The target is a YbaK/aminoacyl-tRNA synthetase-associated domain-containing protein from Coriobacteriales.

Target sequence: MFGKAETMALLDQAGIAYELYEHEAVFTVEQANAAGIPHPELGAKNLFLRDDKHRAYYLVCLPDEKDVSLREVQGRLGSRRLSFASDKDLRSMLGLVPGSVTPLGALNDVEHRVEVVIDQELVDAGHVTVHPCDNTATVLLATADLIALLREHGCTVRVVDL

Starting nanobody, numbered sequentially along its chain: QVQLVESGGGMVQPGGSLRLSCAASGFTFSSYAMSWVRRAPGKGPEWVSVIRWEDGSTSYADSVEGRFTISRDNAKNTLYLQMNSLKPEDTALYYCARNKDSNGYLLVQYWGQGTQVTVSS

Co-folded model of the target and the binder:
């Protein structure tokens, strides 16, 4: 199970450059700025979604300030109708609790049921902030390194212009 | 711009009930997940509950599951928290917050000023 310590060790073992920021589990944008976390330009938000048959699961990562509807995401993915996946699914499939949703949670998807979707804008930005499977920390790393790490661990990762 | 105004707090005895409200303005309310966050005396902020925008799904902290119900009225730009079976441990300043994540409560973009809930004999 990848929690903070295991995730950070994996980044170190892979030789991935990163910056680590530690913070409270619930914090404001002002507190993030005071801590030096590059918001909003490198901030990402995460949507954990499932289709109407509960067969396909998606972990969608996109810029903080970008608004999307589930219908728009459906169209861009070419998926069936989408809804938010449950907290039970989050825990059982990704080993995450509410508040710690991150593309790095896909490291815990041992059955490879979850497709990670990265917005092209995050690739274009070059870097992204994500949680290391722990909602009291944030890691800044190259988006390309995040994608490569996930793919090396057998995760399906798709870059989509959302 | 974004404004969140909480109300409905007060003093109640253990076992009592309260309903909190949050009036939202300055943004498209129906497009955002919304949370209640509380801060007990001498403690850091604790996430309580979230309700998501499109399908209305909800999540609760273990400490309030089964006792609290979050709801929203998108036509009135209002978020609610129905609190039943209140305990002294629920004493806190309760904040309405706008979230970024669908399943998370990690980074709140905006808070209100809070409404005080006091549960005591």
């Amino acid at each position: 199970m990848f929690g903070k310590a295991e995730t950070m060790a994996l980044l170190d073992q892979a030789g991935i450059a990163y910056e680590l920021y530690e913070h409270e589990a619930v914090f404001t944008v002002e507190q993030a700025n005071a801590a030096g976390i590059p918001h909003p330009e490198l901030g990402a938000k995460n949507l954990f979604l499932r289709d109407d048959k509960h067969r396909a699961y998606y972990l969608v990562c996109l810029p903080d300030e970008k608004d999307v509807s589930l219908r728009e995401v459906q169209g861009r993915l070419g998926s069936r109708r989408l809804s938010f996946a449950s907290d039970k699914d989050l825990r059982s499939m990704l080993g995450l609790v509410p508040g710690s949703v991150t593309p790095l949670g896909a490291l815990n998807d041992v059955e490879h049921r979850v497709e990670v979707v990265i917005d092209q804008e995050l690739v274009d930005a070059g870097h992204v902030t994500v949680h290391p499977c722990d909602n009291t920390a944030t890691v800044l790393l190259a988006t390309a390194d995040l994608i490569a790490l996930l793919r090396e661990h057998g995760c399906t990762v798709r870059v989509v212009d959302l | 711009q974004v404004q969140l105004v909480e109300s409905g707090g007060g003093m109640v005895q253990p076992g009592g009930s309260l309903r909190l409200s949050c009036a939202a303005s300055g943004f498209t309310f129906s497009s955002y997940a919304m949370s209640w966050v509380r801060r007990a005396p001498g403690k850091g902020p604790e996430w309580v509950s979230v309700i998501r925008w499109e399908d209305g799904s909800t999540s609760y902290a273990d400490s309030v599951e089964g006792r609290f119900t979050i709801s929203r009225d998108n036509a009135k730009n209002t978020l609610y928290l129905q609190m039943n079976s209140l305990k002294p441990e629920d004493t806190a300043l309760y904040y309405c917050a706008r979230n970024k994540d669908s399943n998370g409560y990690l980074l709140v973009q905006y808070w209100g000023q809070g409404t005080q809930v006091t549960v005591s004999s």

Every structure and binding change here comes from a computational model assessing predicted interfaces, not from measurement.

Does the starting nanobody bind better with arginine 52 to tyrosine, tyrosine 105 to glutamate and glutamine 109 to glutamate?

Prediction: No, binding declines, so the starting design remains the current lead. Its Arg52 lies against target Phe84 and forms a salt bridge with Asp87, while its Tyr105 rests on target Pro98. The mutant cannot be placed reliably, leaving the cause open.

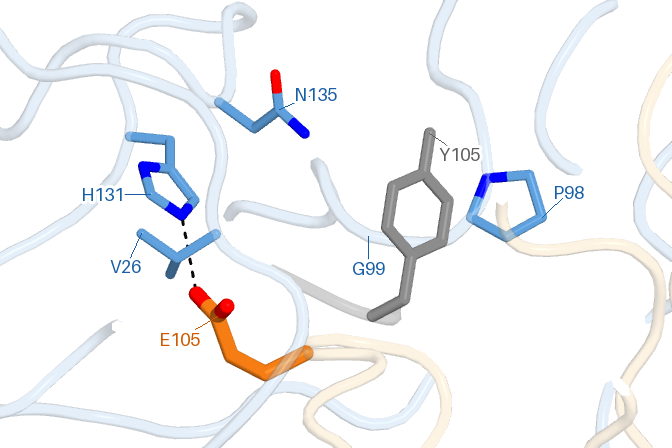
Tyrosine 105 to glutamate, with the old side chain gray, the new one orange, and target residues including Pro98 and His131 blue. Each close-up shows one of several predicted models, with close polar atoms joined by dashes; the description keeps to bonds found in a majority of the models.

If the current lead acquires aspartate 55 to leucine and leucine 106 to tyrosine, which way does binding move?

Prediction: Sharply downward. The nanobody's Asp55 hydrogen-bonds to the backbone of target Phe84, which a leucine side chain cannot do. Its Leu106 sits against target Gly99, where tyrosine may fit differently.

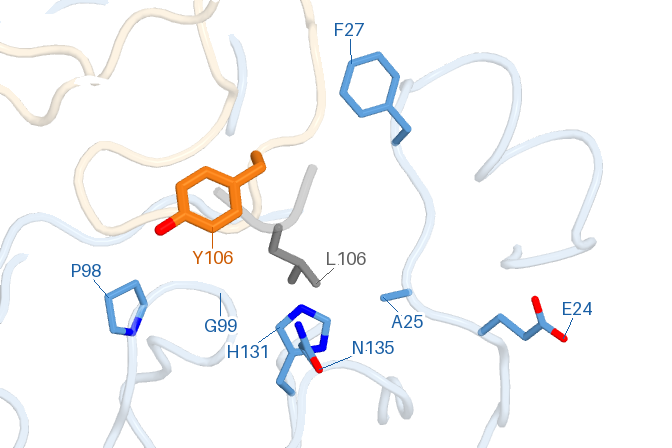
Leucine 106 to tyrosine, with target Phe27, Pro98 and Gly99.

Arginine 52 to serine, leucine 106 to tryptophan and leucine 107 to tyrosine: keep or toss?

Prediction: Toss; binding worsens greatly. The two leucines, in the CDR3 loop, touch target Gly99 and Phe27 respectively. Large rings might crowd those sites, while serine may be too short to reach target Phe84.

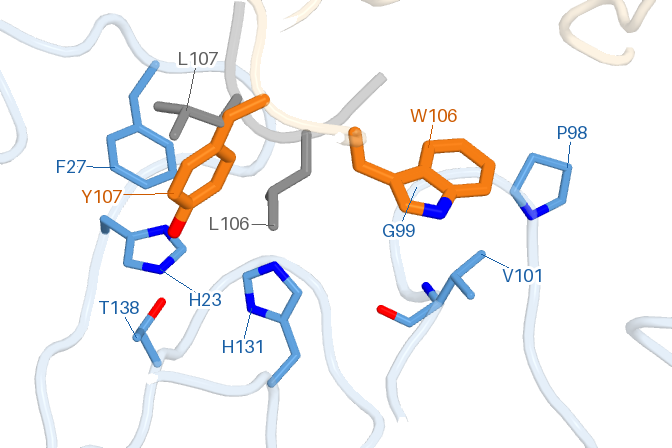
Leucine 106 to tryptophan and leucine 107 to tyrosine, overlaid on the earlier pose with target Phe27 and Gly99.

Gain, loss or no change from glutamate 54 to valine and glutamine 109 to serine?

Prediction: A large loss. The nanobody's Glu54 nestles against target Ser69 and Leu70 and hydrogen-bonds to the latter's backbone. Valine's side chain cannot make that bond, a plausible cause given that the nanobody's Gln109 only grazes the target.

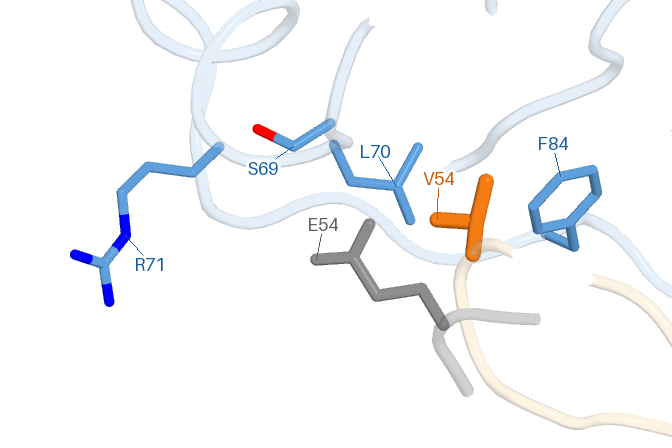
Glutamate 54 to valine, with target Ser69, Leu70 and Arg71.

Is binding improved by arginine 52 to leucine, tryptophan 53 to tyrosine and glycine 104 to arginine?

Prediction: No, it falls steeply. The nanobody's Arg52 and Trp53 both lean on target Phe84, and its Gly104 skims target Pro98, Gly99 and Val101. Replacing glycine adds bulk and restricts the backbone, which may compound any disturbance around Phe84.

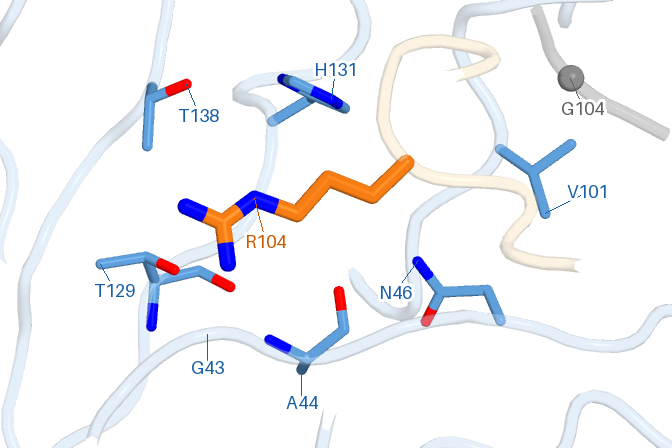
Glycine 104 to arginine, overlaid on the earlier pose with target Ala44, Asn46 and Val101.

Suppose the current lead takes arginine 52 to lysine, aspartate 55 to tyrosine and leucine 107 to isoleucine: where does binding go?

Prediction: Far downward. Lysine retains the positive charge that pairs with target Asp87, but that is not enough in this combination. Tyrosine removes the carboxylate that bonds to target Phe84's backbone, which may contribute.

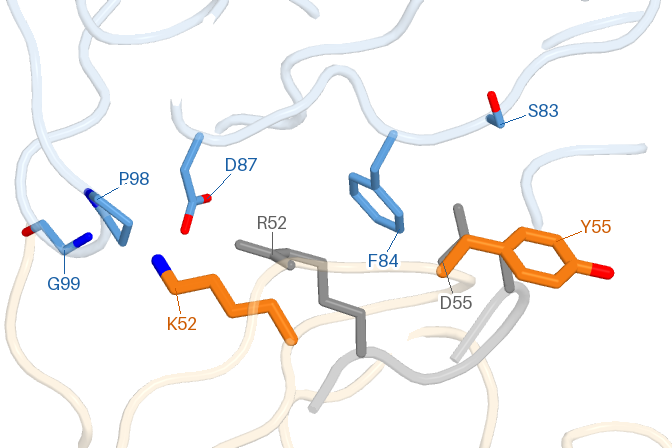
Aspartate 55 to tyrosine and arginine 52 to lysine, with target Ser83, Phe84 and Asp87.

Keep or toss arginine 52 to tyrosine with leucine 106 to methionine?

Prediction: Toss; binding worsens. Tyrosine cannot form the salt bridge to target Asp87, and methionine replaces a branched side chain at target Gly99 with a more flexible one. Without a dependable structure, neither can be singled out.

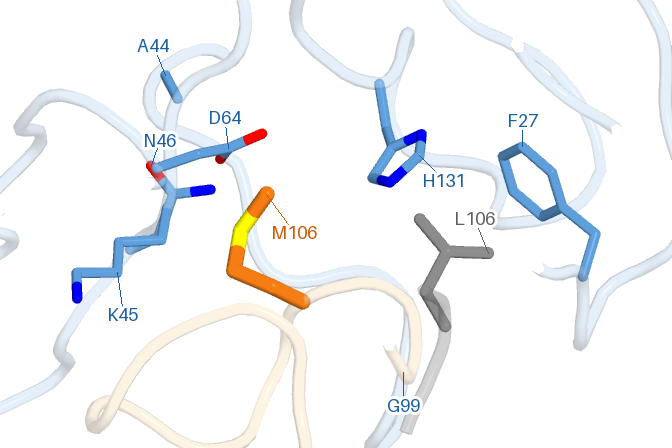
Leucine 106 to methionine, overlaid on the earlier pose with target Phe27, Gly99 and His131.

Do aspartate 55 to asparagine, lysine 100 to asparagine and tyrosine 105 to threonine bring a gain, a loss or no change?

Prediction: A loss. The nanobody's Lys100 touches target Asp64, so asparagine removes a positive charge beside an acidic residue. Threonine also offers target Pro98 less surface, and the nanobody's position 55 loses its charge. Any of these could matter.

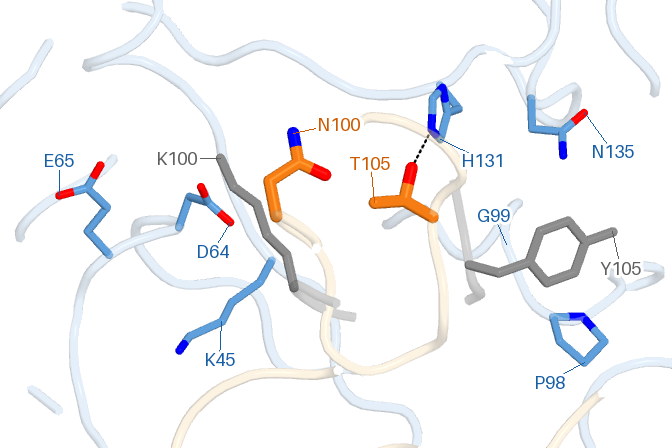
Tyrosine 105 to threonine and lysine 100 to asparagine, with target Asp64, Glu65 and Pro98.

Does a mutant with serine 57 to leucine, tyrosine 105 to alanine and leucine 106 to methionine beat the current lead?

Prediction: No, binding is much weaker. The nanobody's Tyr105 and Leu106 cover target Pro98 and Gly99, and changing both may loosen that patch. Its Ser57 only brushes target Phe84, and whether leucine fits there is unclear.

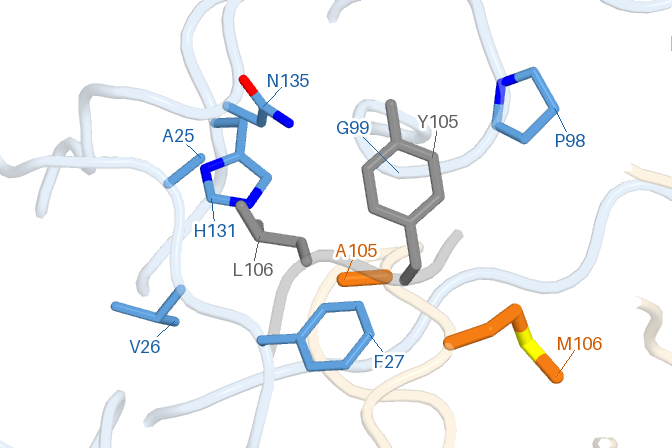
Tyrosine 105 to alanine and leucine 106 to methionine, with target Pro98 and Gly99.

Which direction does binding take with glutamate 54 to valine and leucine 106 to arginine?

Prediction: Steeply downward. Valine again forfeits the side-chain bond to target Leu70, while arginine puts a charge where leucine meets target Gly99. Both mutants carrying this valine fare badly, though neither isolates it.

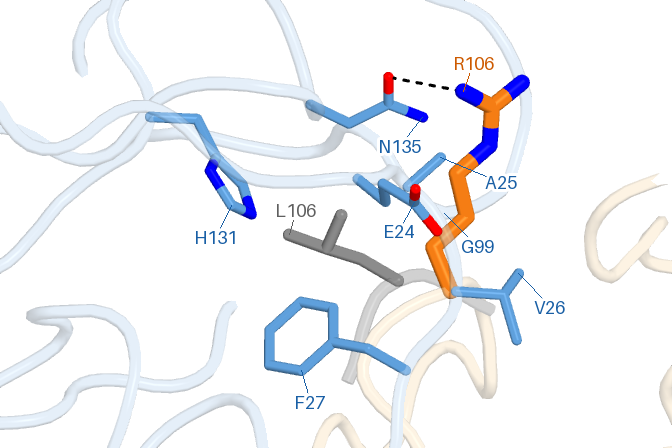
Leucine 106 to arginine, with target Glu24, Phe27 and Gly99.

Tyrosine 105 to arginine and valine 108 to proline: worth keeping?

Prediction: Toss them; binding drops sharply. The nanobody's Val108 touches target Thr28 and shares a backbone hydrogen bond with target Phe27. Proline lacks an amide hydrogen and constrains the chain, so it could disrupt this pairing, though the arginine may also cost something.

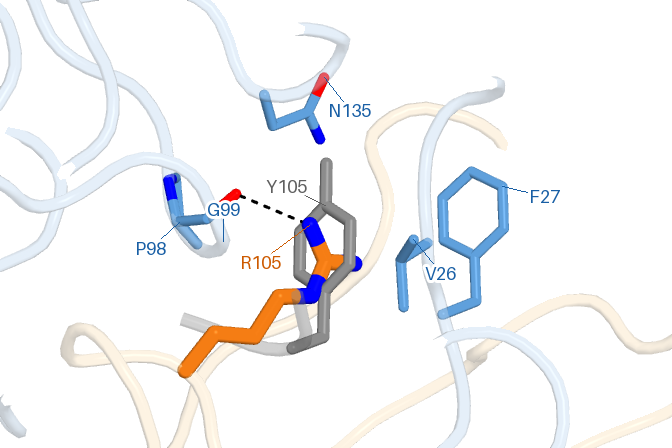
Tyrosine 105 to arginine, with target Val26, Pro98 and Asn135.

Gain, loss or neither from aspartate 55 to threonine and leucine 107 to isoleucine?

Prediction: A large loss. The original residues contact target Phe84 and Phe27 respectively. Both replacements branch close to the backbone and might reshape their loops, but the contacts alone do not explain so large a drop.

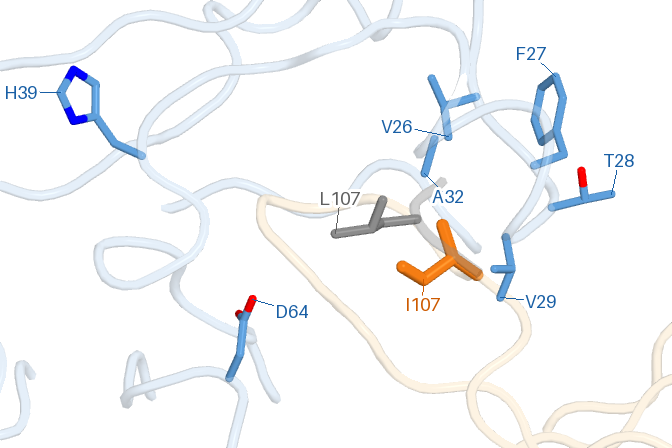
Leucine 107 to isoleucine, with target Phe27, Thr28 and Val29.

Does binding improve with aspartate 55 to asparagine and leucine 106 to isoleucine?

Prediction: No, it declines. Both mutations roughly preserve size, at sites touching target Phe84 and Gly99. Charge or exact shape may matter, but the model finds no trustworthy arrangement for this mutant.

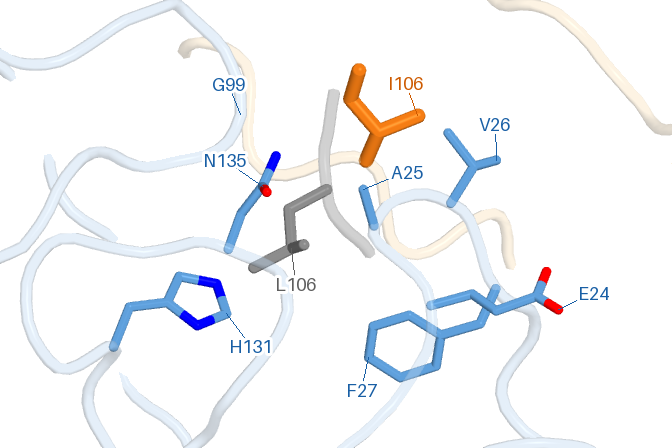
Leucine 106 to isoleucine, with target Phe27, Gly99 and His131.

If the current lead picks up tyrosine 32 to phenylalanine and leucine 107 to valine, where does binding head?

Prediction: Probably nowhere; it stays about flat, and the current lead is unchanged. Removing the nanobody's Tyr32 hydroxyl removes a hydrogen bond to target Asp67, while its Val107 still meets target Phe27. That bond appears dispensable, at least in this pairing.

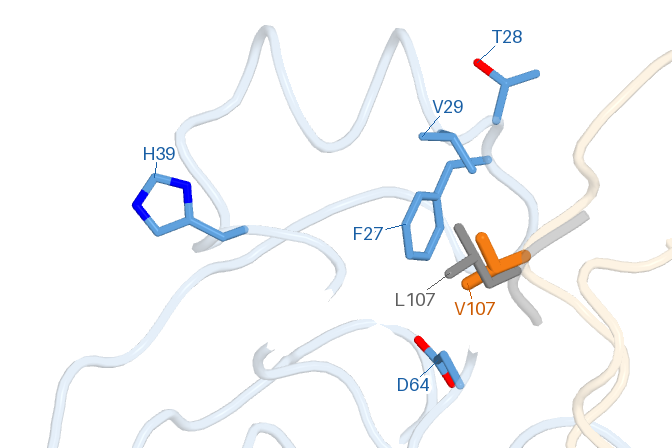
Leucine 107 to valine, with target Phe27, Thr28 and Val29.

Tryptophan 53 to serine and lysine 100 to tryptophan: keep or toss?

Prediction: Toss; binding is far worse. Serine strips away the ring that rests on target Phe84, and tryptophan puts a bulky neutral group where lysine meets target Asp64. Either could be costly.

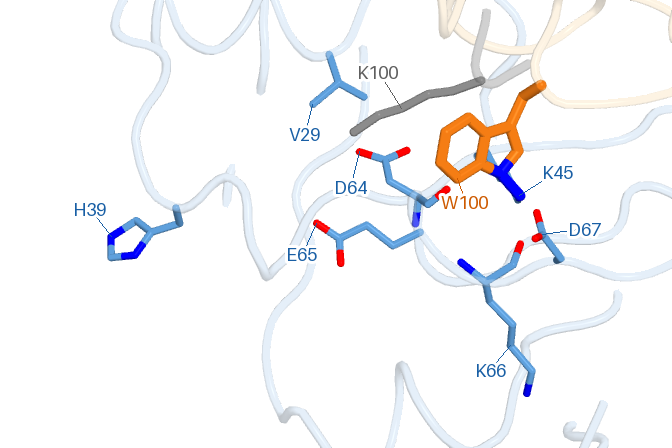
Lysine 100 to tryptophan, with target Lys45, Asp64 and Glu65.

Is there a gain, a loss or no change from serine 31 to lysine, arginine 52 to tyrosine and aspartate 101 to isoleucine?

Prediction: A large gain, and this mutant becomes the current lead. The nanobody's Asp101 hydrogen-bonds to the backbone of target Asn46, whereas Ile101 lies against target Lys45, whose long hydrocarbon stem can suit a nonpolar neighbor. The new Tyr52 keeps contact with target Phe84 without the salt bridge. The nanobody's position 31 makes no steady contact before or after.

The whole nanobody also shifts. Its framework residues Val37 and Pro45 now meet target Phe27, and its Asp55 reaches target Leu70. Meanwhile its Pro45, Lys100 and Trp111 let go of target Val26, Asp64 and Thr28 respectively. Since Tyr52 also appears in two losing mutants, Ile101 is a tempting explanation, but no mutant tests it alone.

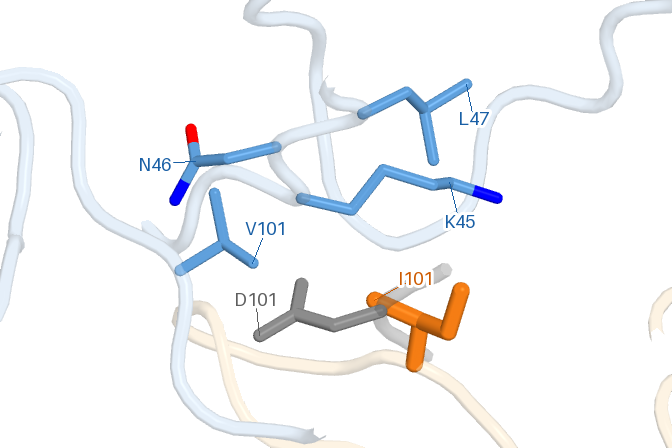
Aspartate 101 to isoleucine, with target Lys45, Asn46 and Leu47.

Do aspartate 55 to serine and tyrosine 105 to glutamate improve on the current lead?

Prediction: Yes, binding improves, and both mutations are carried forward. The nanobody's Ser55 keeps aspartate's contact with target Ser83 but gives up Leu70 and Phe84. Its neighbor Ser57 now supplies the hydrogen bond to target Phe84's backbone.

In the shifted pose, the nanobody's Tyr105 touches target Val26, His131 and Asn135 and bonds to the backbone of Ala137. Glutamate instead sits against target Gly99 and His131 and hydrogen-bonds to the histidine, a natural partner for a carboxylate. The nanobody's Ile101 and Asn103 gain contacts with target Leu47 and His131, while its Gly104 and Leu106 lose backbone bonds to target Ala44 and Gly99. The same glutamate appears in an earlier loser, as do other replacements for Asp55, so the surrounding sequence and pose may decide their value.

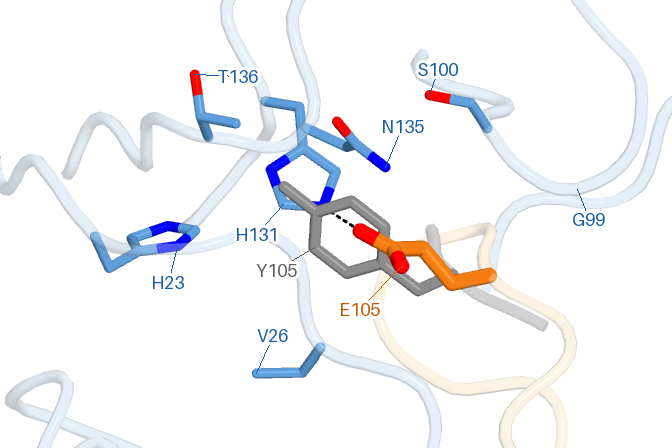
Tyrosine 105 to glutamate, with target Gly99, His131 and Asn135.

This mutant is the best design overall, combining serine 31 to lysine, arginine 52 to tyrosine, aspartate 55 to serine, aspartate 101 to isoleucine and tyrosine 105 to glutamate. It is predicted to bind far better than the start, with moderate confidence in the modelled interface.

Final sequence: QVQLVESGGGMVQPGGSLRLSCAASGFTFSKYAMSWVRRAPGKGPEWVSVIYWESGSTSYADSVEGRFTISRDNAKNTLYLQMNSLKPEDTALYYCARNKISNGELLVQYWGQGTQVTVSS

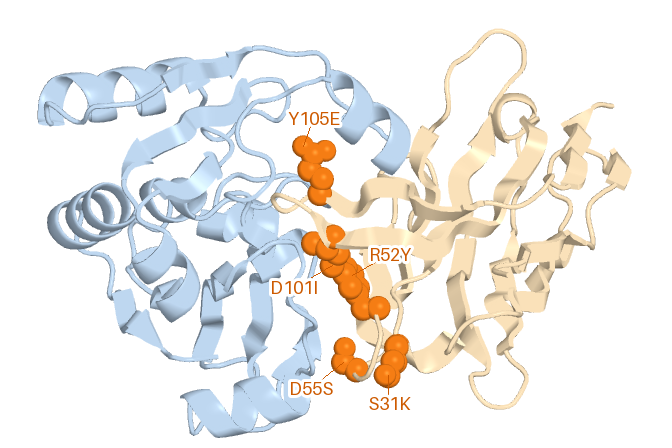
The final complex, with the target pale blue, the nanobody pale orange and the mutated side chains as orange spheres.

So what does this target want? Around its Phe84, the predictions favor aromatic side chains at nanobody positions 52 and 53, with small polar serines at 55 and 57. Polar contacts flank this patch: the nanobody's Glu54 hydrogen-bonds to target Ser69 and the backbone of Leu70 and Arg71, its Ser59 bonds to target Asp87, and its Asp62 pairs with target Arg91.

In CDR3, the favored combination has nonpolar Ile101 against target Lys45 and Leu47, positive Lys100 opposite target Glu65, and Glu105 bonding to target His131. The nanobody's Leu107 and Val108 lie along the target stretch from Val26 to Val29, with Val108 pairing backbone to backbone. Hydrophobic framework residues Val37, Pro45 and Trp47 gather around target Phe27.

The predictions argue against valine at nanobody position 54, proline at 108, arginine at 104, and replacing Trp53 or Leu106. Each warning comes from mutations made in groups, so it is provisional: Tyr52 and Glu105 both appear in losing mutants, and both belong to the design the predictions favor most.